Stepwise mutation of an antibody Fv against a DUF3144 domain protein

The target is a DUF3144 domain-containing protein from Gammaproteobacteria: MTAPKTDDDLYWDQVDAFLEQANNACDNADPGVVAAALLNAAARFNAFVVAHASLDKKEFADDVEGTTHFISGRFRDQLKAHMEDYRDHYAELIGTREHPEG

The starting binder is an antibody Fv: VH: EVKLLESGPGLVAPSESLSITCTISGFSITNQHFSWIRQPPGKGLEWLGVIYAGGSTRFNSLFKSRLSITRDNSKSQVFLEMDSLQTDDTAMYYCAKTKTDRGVDYWGQGTSVTVSS VL: EIVMTQSPKFMSTSIGDRVNITCKATQNIKDYVTWYQQKPGQSPQALIFLAKYQATGVPARFTGSGSGTDFTLTINNVKSEDLADYFCLQFDQTPNTFGSGTKLEIK

Computed backbone of the complex, before any changes:
Amino acid sequence: MTAPKTDDDLYWDQVDAFLEQANNACDNADPGVVAAALLNAAARFNAFVVAHASLDKKEFADDVEGTTHFISGRFRDQLKAHMEDYRDHYAELIGTREHPEG
Amino acid sequence: EVKLLESGPGLVAPSESLSITCTISGFSITNQHFSWIRQPPGKGLEWLGVIYAGGSTRFNSLFKSRLSITRDNSKSQVFLEMDSLQTDDTAMYYCAKTKTDRGVDYWGQGTSVTVSS
Amino acid sequence: EIVMTQSPKFMSTSIGDRVNITCKATQNIKDYVTWYQQKPGQSPQALIFLAKYQATGVPARFTGSGSGTDFTLTINNVKSEDLADYFCLQFDQTPNTFGSGTKLEIK
């Protein structure tokens, strides 16, 4: 038997599920196109979540600028952290094959 | 009209428990988060905890063992329970609508709780 | 826990003046700060969120600035109705924590 999942475990399970779907999509599409589509889908869904949680149209409209700034900032921090992880562990994550001129 | 109204006992004896009800009107609370904050007389604000729309909670560790926060969406109510009150728990207690992108957003009127023998 | 050190504790000013109130966090909290006004006998009201965005209905003379660890609330052209306590809140981490407050008096 496994212990019940924590909220943190559920979050990472969802991240992994989205990554698995993106990786599978790369079998039939350019990774750059898949990455762009994922970014657009994330933006659309976050906008829906914010709108759904708003009291009414007025609150949502008043909050667009601040909330967009907030969500964009979180994404920027996440992207930077992952970019730095790839930089620091490049051989482990990507390898040294393909054009090894250096 | 959006309204958050706290209702509590007013006076509590030392070592007894506190129950405060926050009644919300003017909107559905199903997708909303709520925090509890208190303000001791002449002092600053203390964040007690939050209950999220999905029912999960986070508590200030200084109070975690004494606190419970629950909600009843069908009644449009959020509840604070605090055990083992002492005189330094005397404060104005607030419930507040909370947003992840700004913290505490909209405050209730507050309810005064005095802990005295 | 993140400590928010707020200054000054007390300030007496004149109508028309410019007032600066500061909060300093013990660690980088990005711009995750909200400023509140609490008039005598009232509950707090949000003024500025995310360090610089005005809450709905807040007069333009209230502005916020800063990022990282140092944050400032500025009140331009102080008016008699600005007599209040002012607080910052960090919401980067739980427990959320408030500054100790600034009491503003108007001469």

Numbering runs sequentially along each chain. Binder residues and mutations carry a VH or VL label, and unlabeled residues belong to the target. Nothing here is measured experimentally; all structures and binding effects are computational predictions.

The site is mostly helical. At the start, VH meets His52, Ala53, the loop residue Leu55, the acidic Glu59 and Asp63, and Thr67. VL meets Asp62, Glu65, Gly66 and His69, and both chains touch Phe70. Each step mutates the baseline, the best design so far, and is compared with it.

We begin with VH D101Y + VH R102K + VL Y53F. In CDR-H3, VH Asp101 hydrogen-bonds to Thr67 and touches Phe70, while VH Arg102 forms a salt bridge with Asp63. In CDR-L2, VL Tyr53 lies across Glu65, Gly66 and His69. This variant is predicted to bind better and becomes the baseline. VH Tyr101 packs against Asp63, Thr67 and Phe70 and hydrogen-bonds to Asp63, while the other two positions keep their partners. Replacing a negative charge with a ring plausibly suits this acidic, partly nonpolar surface, though the three mutations share the credit.

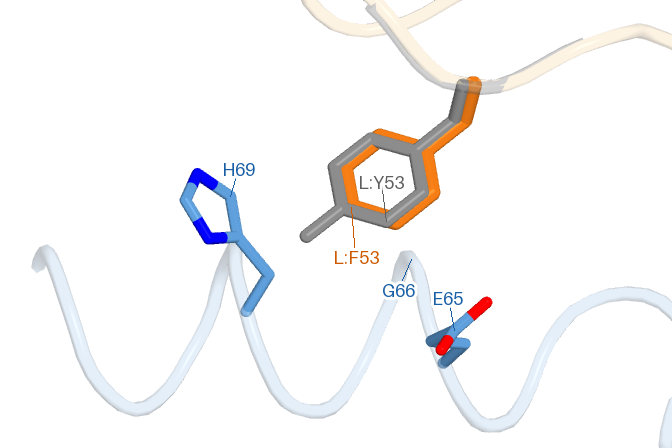
VL Y53F beside Glu65, Gly66 and His69, with the old side chain gray, the new one orange and target residues blue. Dashes in these pictures mark polar contacts in a single prediction; a bond that most other predictions lack is treated as absent in the text.

Next comes VH N31Y + VH D105N + VL K52R. VH Asn31, in CDR-H1, hydrogen-bonds to the His52 backbone and touches Ala53. VH Asp105 sits near the like-charged Glu59, and VL Lys52 grazes His69. Predicted affinity is compromised, so the baseline stays. VH Tyr31 rests on His52 without the hydrogen bond, a loss that may outweigh any relief from neutralizing VH Asp105.

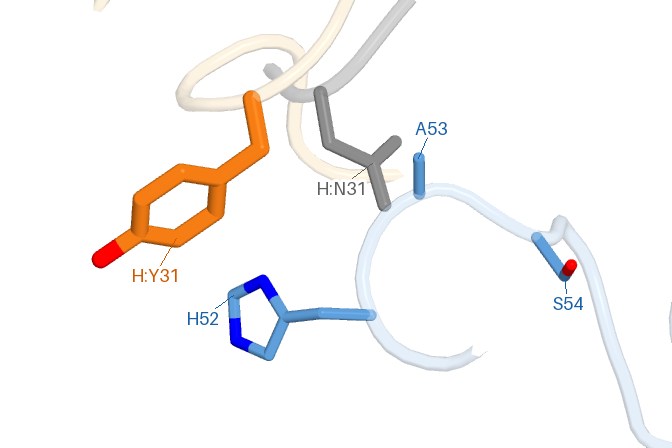
VH N31Y with His52, Ala53 and Ser54.

The third step is VH K97N + VL F53E. VH Lys97, at the base of CDR-H3, packs against Leu55 and pairs with Glu59, while VL Phe53 covers Glu65, Gly66 and His69. With these mutations, the Fv becomes a weaker binder in the prediction, and both are dropped. No reliable pose emerges. Removing a positive charge near Glu59 and adding a negative one near Glu65 could each be costly.

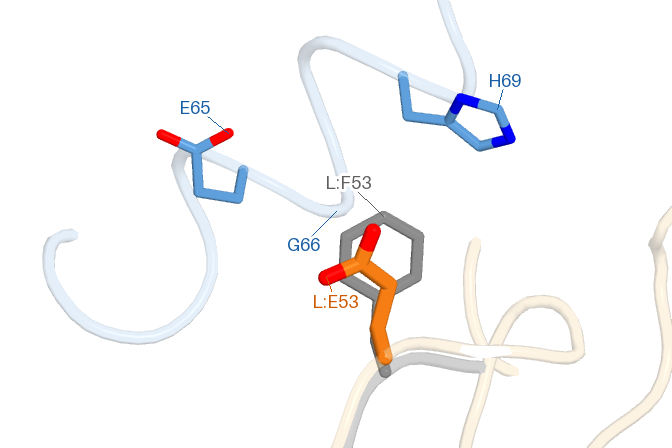
VL F53E with Glu65, Gly66 and His69.

VH Y101L + VL F53Y changes the ring that contacts Asp63, Thr67 and Phe70, and restores the hydroxyl on the ring over Gly66. Modeling suggests a large loss of affinity, and the baseline holds. The binding mode is uncertain, but leucine offers neither tyrosine's broad face nor its hydrogen bond, making it the likelier cause.

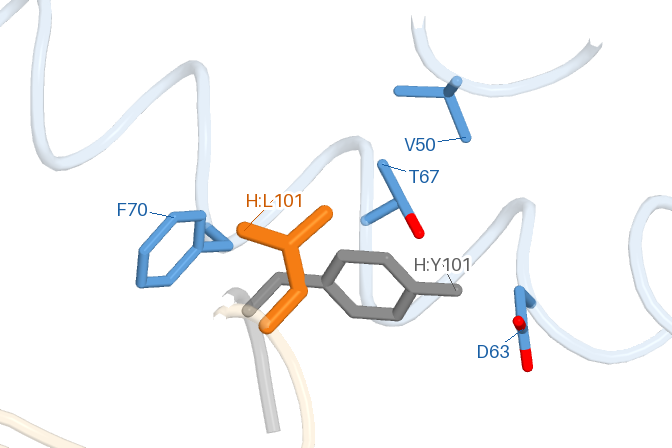
VH Y101L with Val50, Asp63, Thr67 and Phe70.

Now consider VH K99T + VL N96L. VH Lys99 bonds to the Ala53 backbone and forms a salt bridge with Glu59, whereas VL Asn96, in CDR-L3, has no stable target contact. The pair appears to improve predicted binding and is carried forward. VH Thr99 only brushes Ala53, and VL Leu96 makes no lasting contact either, but the pose shifts. VH Lys97 takes over the Ala53 backbone bond, VH Gln32 switches to the His52 backbone, and VH Val2 reaches Leu55. The gain may come from this reseating, which shows that a salt bridge can be expendable.

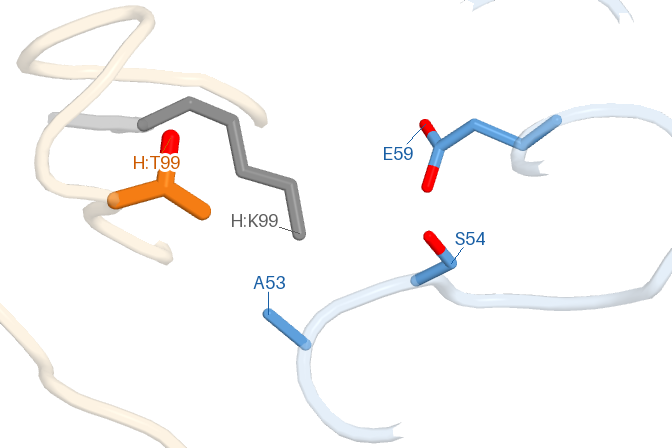
VH K99T with Ala53, Ser54 and Glu59.

VL L50F + VL F53S alters the CDR-L2 leucine on Phe70 and the ring spanning Glu65, Gly66 and His69. Where these mutations are made, computed affinity falls sharply, and neither is kept. The model cannot place the Fv with confidence. Serine probably leaves the helix uncovered, and the larger phenylalanine may crowd Phe70.

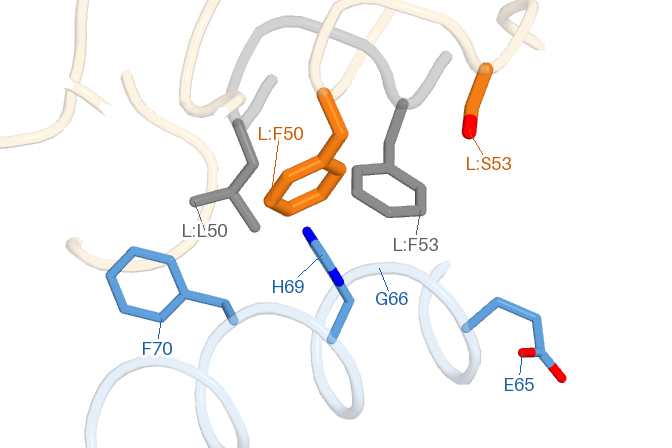
VL L50F + VL F53S with Glu65, Gly66, His69 and Phe70.

The next step is VH T100N + VH Y101F + VH Y106R. VH Thr100 touches Phe70, VH Tyr101 now packs against Val50, Thr67 and Phe70, and VH Tyr106 skims Leu55. This variant is expected to bind worse and is set aside. VH Asn100 and VH Phe101 both still meet Phe70, but VH Phe101 loses Val50. VH Lys97 also loses its backbone bond and VH Lys102 its salt bridge to Glu59, so the cost may be spread across the loop.

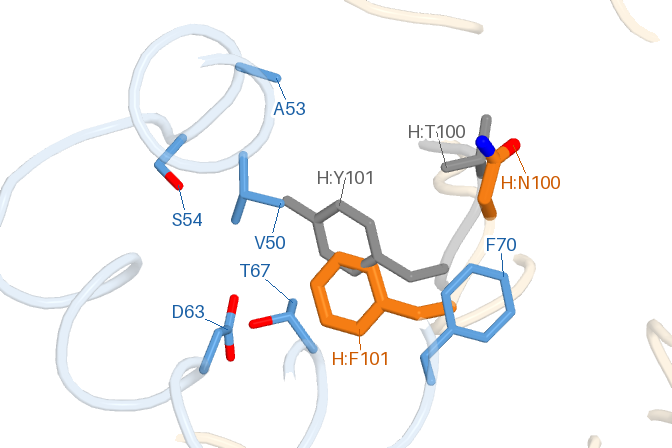
VH Y101F + VH T100N with Val50, Ala53, Ser54, Asp63, Thr67 and Phe70.

VL L50E + VL F53L revisits the leucine against Phe70 and the ring over Gly66. Predicted affinity is severely compromised, leaving the baseline in place. No dependable structure results. Glutamate is a poor partner for a nonpolar ring, and leucine may cover the helix less well than a flat aromatic side chain.

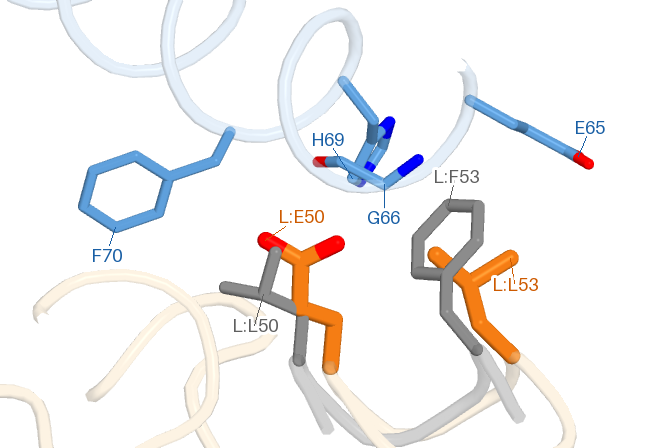
VL F53L + VL L50E with Glu65, Gly66, His69 and Phe70.

In VH Q32L + VH D105K, the outgoing glutamine hydrogen-bonds to the His52 backbone and touches Ala53, and the outgoing aspartate lies near Glu59. The Fv becomes a much weaker binder in the model, so the pair is discarded. The pose is unresolved. Leucine cannot make the side-chain hydrogen bond, and the charge reversal, attractive on paper, might disturb the base of CDR-H3.

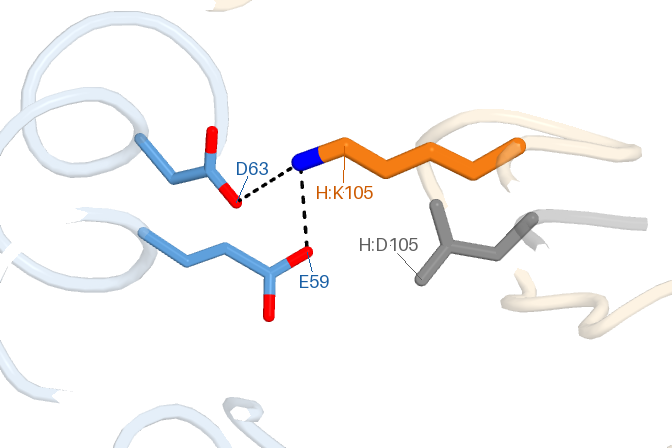
VH D105K with Glu59 and Asp63.

VH F27Y + VL F53E changes the CDR-H1 ring that packs against Leu55 and the CDR-L2 ring on Glu65, Gly66 and His69. Modeling points to a steep loss of affinity, and the baseline is retained. Again there is no trustworthy pose. VL F53E has now appeared in two unfavorable combinations, consistent with lost packing and repulsion from Glu65.

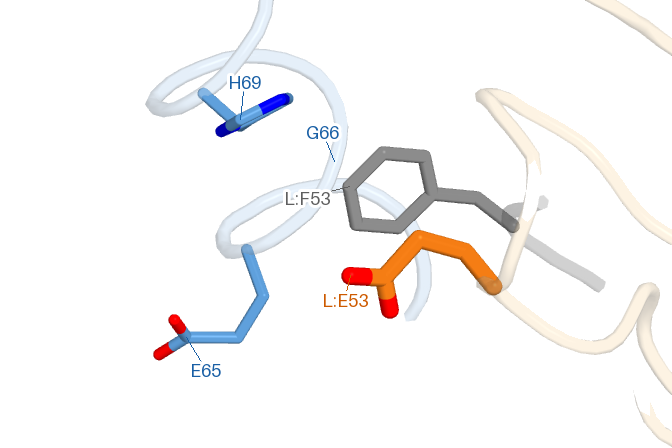
VL F53E against Glu65, Gly66 and His69.

We turn to VH Y52F + VL F49Y. VH Tyr52, in CDR-H2, has no persistent target contact, while the framework residue VL Phe49 packs against Asp63 and Gly66. The pair is predicted to improve binding and joins the baseline. VL Tyr49 keeps the packing and adds a hydrogen bond to Asp63, while VH Phe52 stays out of contact. The added hydroxyl is the most direct explanation, although it is not tested alone.

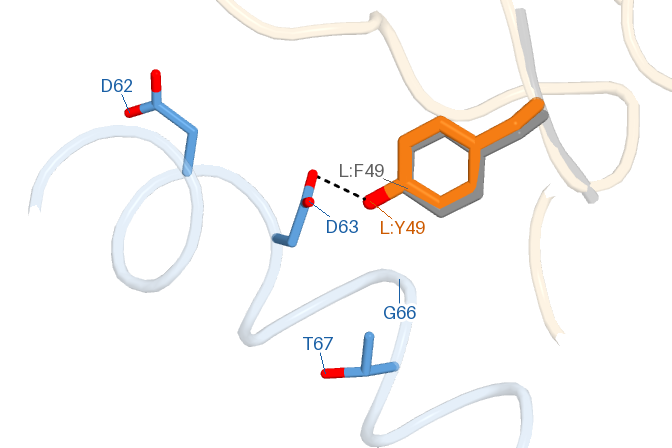
VL F49Y with Asp62, Asp63, Gly66 and Thr67.

VL T56R + VL F91H follows. VL Thr56 touches Glu59 and Asp62 and hydrogen-bonds to the latter, while VL Phe91 just reaches Met1. Here modeled affinity drops a long way, and the baseline stands. VL Arg56 forms a salt bridge with Asp62 but also presses against the positive Lys58. That repulsion may contribute, as may altered internal packing around VL His91, which makes no stable target contact.

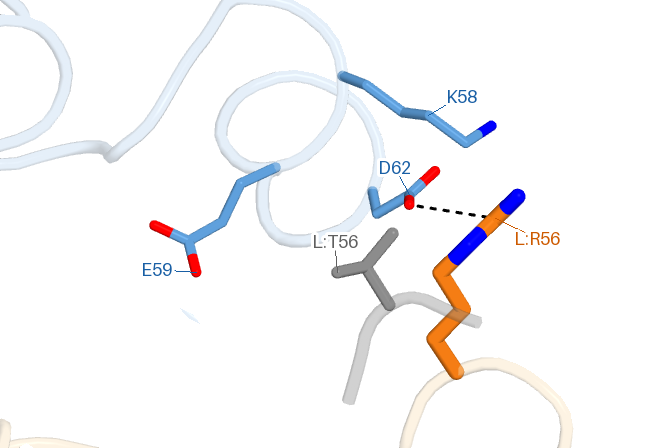
VL T56R with Lys58, Glu59 and Asp62.

VL F53Y + VL L96Q adds a hydroxyl to the ring over Gly66 and replaces a leucine that now touches Met1. This variant is predicted to bind about the same, so the baseline is unchanged. VL Tyr53 keeps Glu65, Gly66 and His69, and VL Gln96 lets go of Met1. Either ring seems acceptable, which further implicates VH Y101L in the earlier loss alongside VL F53Y.

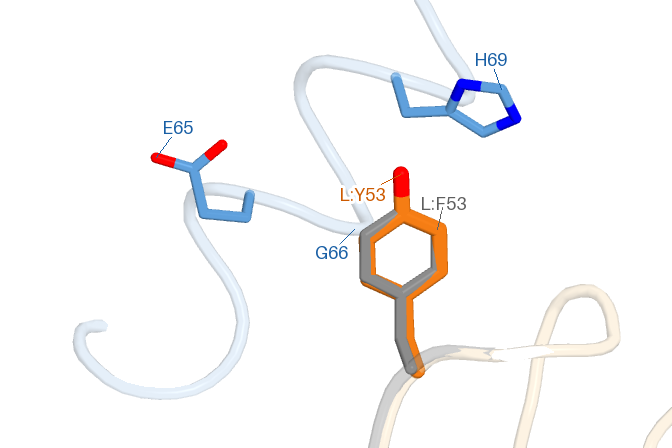
VL F53Y with Glu65, Gly66 and His69.

In VH T99N + VH Y106W, the threonine lightly touches Met1 and Ala53, and the tyrosine now packs against Leu55. Computed affinity is reduced, and the mutations are left behind. Neither new residue holds a target contact, and VH Val2 also leaves Leu55. Thinner packing around that leucine is a plausible cause.

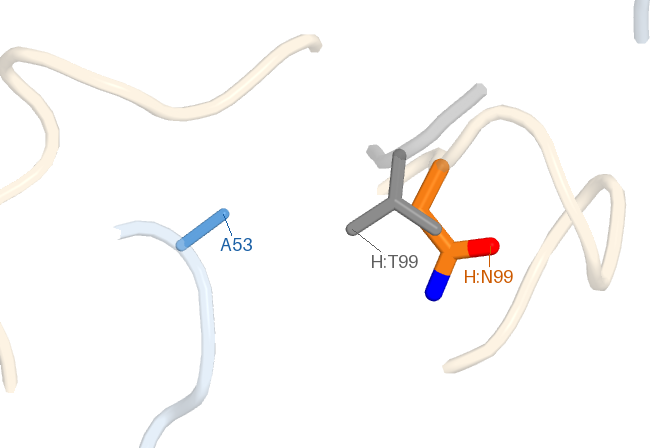
VH T99N beside Ala53.

VH K102R + VL L96H replaces the lysine bridging Glu59 and Asp63 and the leucine on Met1. Once these are introduced, the Fv is a weaker predicted binder, and the baseline remains. VH Arg102 keeps both salt bridges. VL His96 loses Met1, but so does glutamine with no apparent penalty, so the contacts do not explain this result.

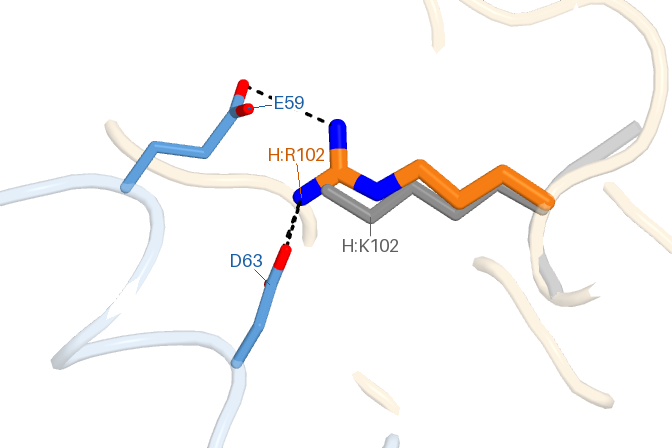
VH K102R with Glu59 and Asp63.

Next is VH D105H + VL Y32P + VL L96F, at residues lying near Glu59, against Phe70 and against Met1, respectively. Modeling indicates a major loss of affinity, and none is adopted. VH His105 gains a hydrogen bond to Glu59, but both new VL residues lose their target contacts. Proline removes a ring from Phe70 and may distort CDR-L1, potentially masking any benefit from the histidine.

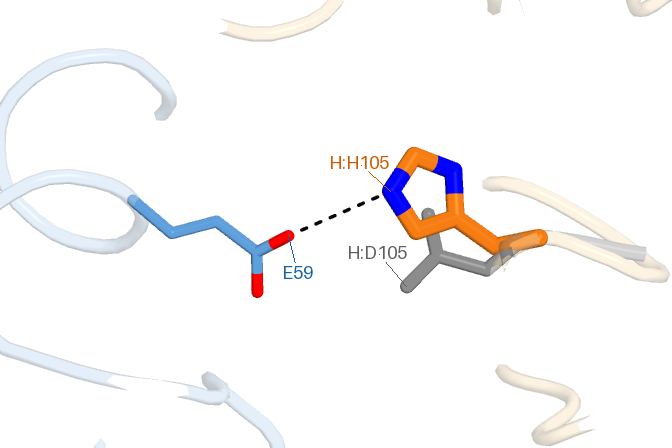
VH D105H beside Glu59.

VH K97Y + VH Y101F changes the lysine that bonds to the Ala53 backbone and touches Leu55, and the tyrosine on Val50, Thr67 and Phe70. The pair appears to impair binding in the model and is not kept. VH Tyr97 preserves both contacts but lacks the charge, while VH Phe101 again loses Val50. Either difference could matter.

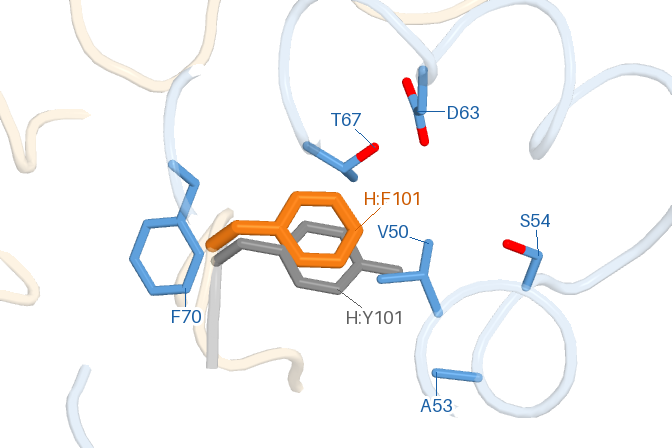
VH Y101F with Val50, Ala53, Ser54, Asp63, Thr67 and Phe70.

The best design overall is the baseline reached with VH Y52F + VL F49Y: VH: EVKLLESGPGLVAPSESLSITCTISGFSITNQHFSWIRQPPGKGLEWLGVIFAGGSTRFNSLFKSRLSITRDNSKSQVFLEMDSLQTDDTAMYYCAKTTTYKGVDYWGQGTSVTVSS VL: EIVMTQSPKFMSTSIGDRVNITCKATQNIKDYVTWYQQKPGQSPQALIYLAKFQATGVPARFTGSGSGTDFTLTINNVKSEDLADYFCLQFDQTPLTFGSGTKLEIK

It carries VH Y52F + VH K99T + VH D101Y + VH R102K + VL F49Y + VL Y53F + VL N96L. It is predicted to bind far better than the start, with moderate confidence in the modeled interface.

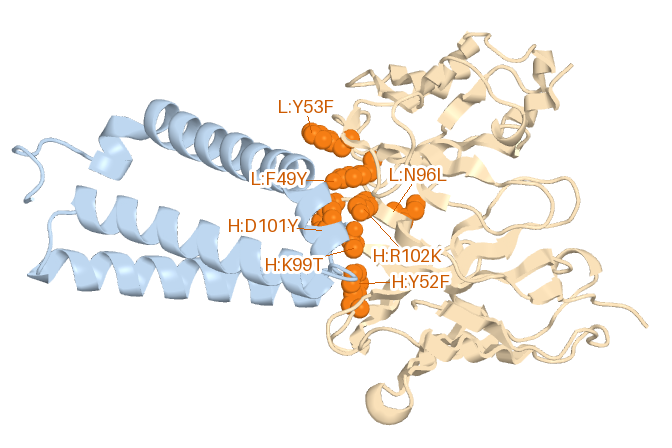
The final complex, with the target pale blue, the binder pale orange and side chains that differ from the start as orange spheres.

Since mutations are made in groups, preferences at single positions remain inferences. The predictions favor broad packing along the helix bearing Gly66 and Phe70: tyrosine at VH 101, phenylalanine or tyrosine at VL 53, and VL Leu50 and VL Tyr32 against Phe70. Around Glu59, Asp62 and Asp63, they favor well-placed polar groups, namely VH Lys102, the VL Tyr49 hydroxyl and the compact VL Thr56. At the other end, VH Gln32 and VH Lys97 supply hydrogen bonds to the His52 and Ala53 backbone, while VH Val2, VH Phe27 and VH Tyr106 pack around Leu55.

The predictions argue against acidic residues at VL 50 or VL 53, non-aromatic replacements at VH 101 or VL 53, proline at VL 32, and a long positive side chain near Lys58. Although the site is acidic, adding positive charge is no general route to better predicted binding, and the favored design even gives up VH Lys99 while keeping close packing and backbone hydrogen bonds.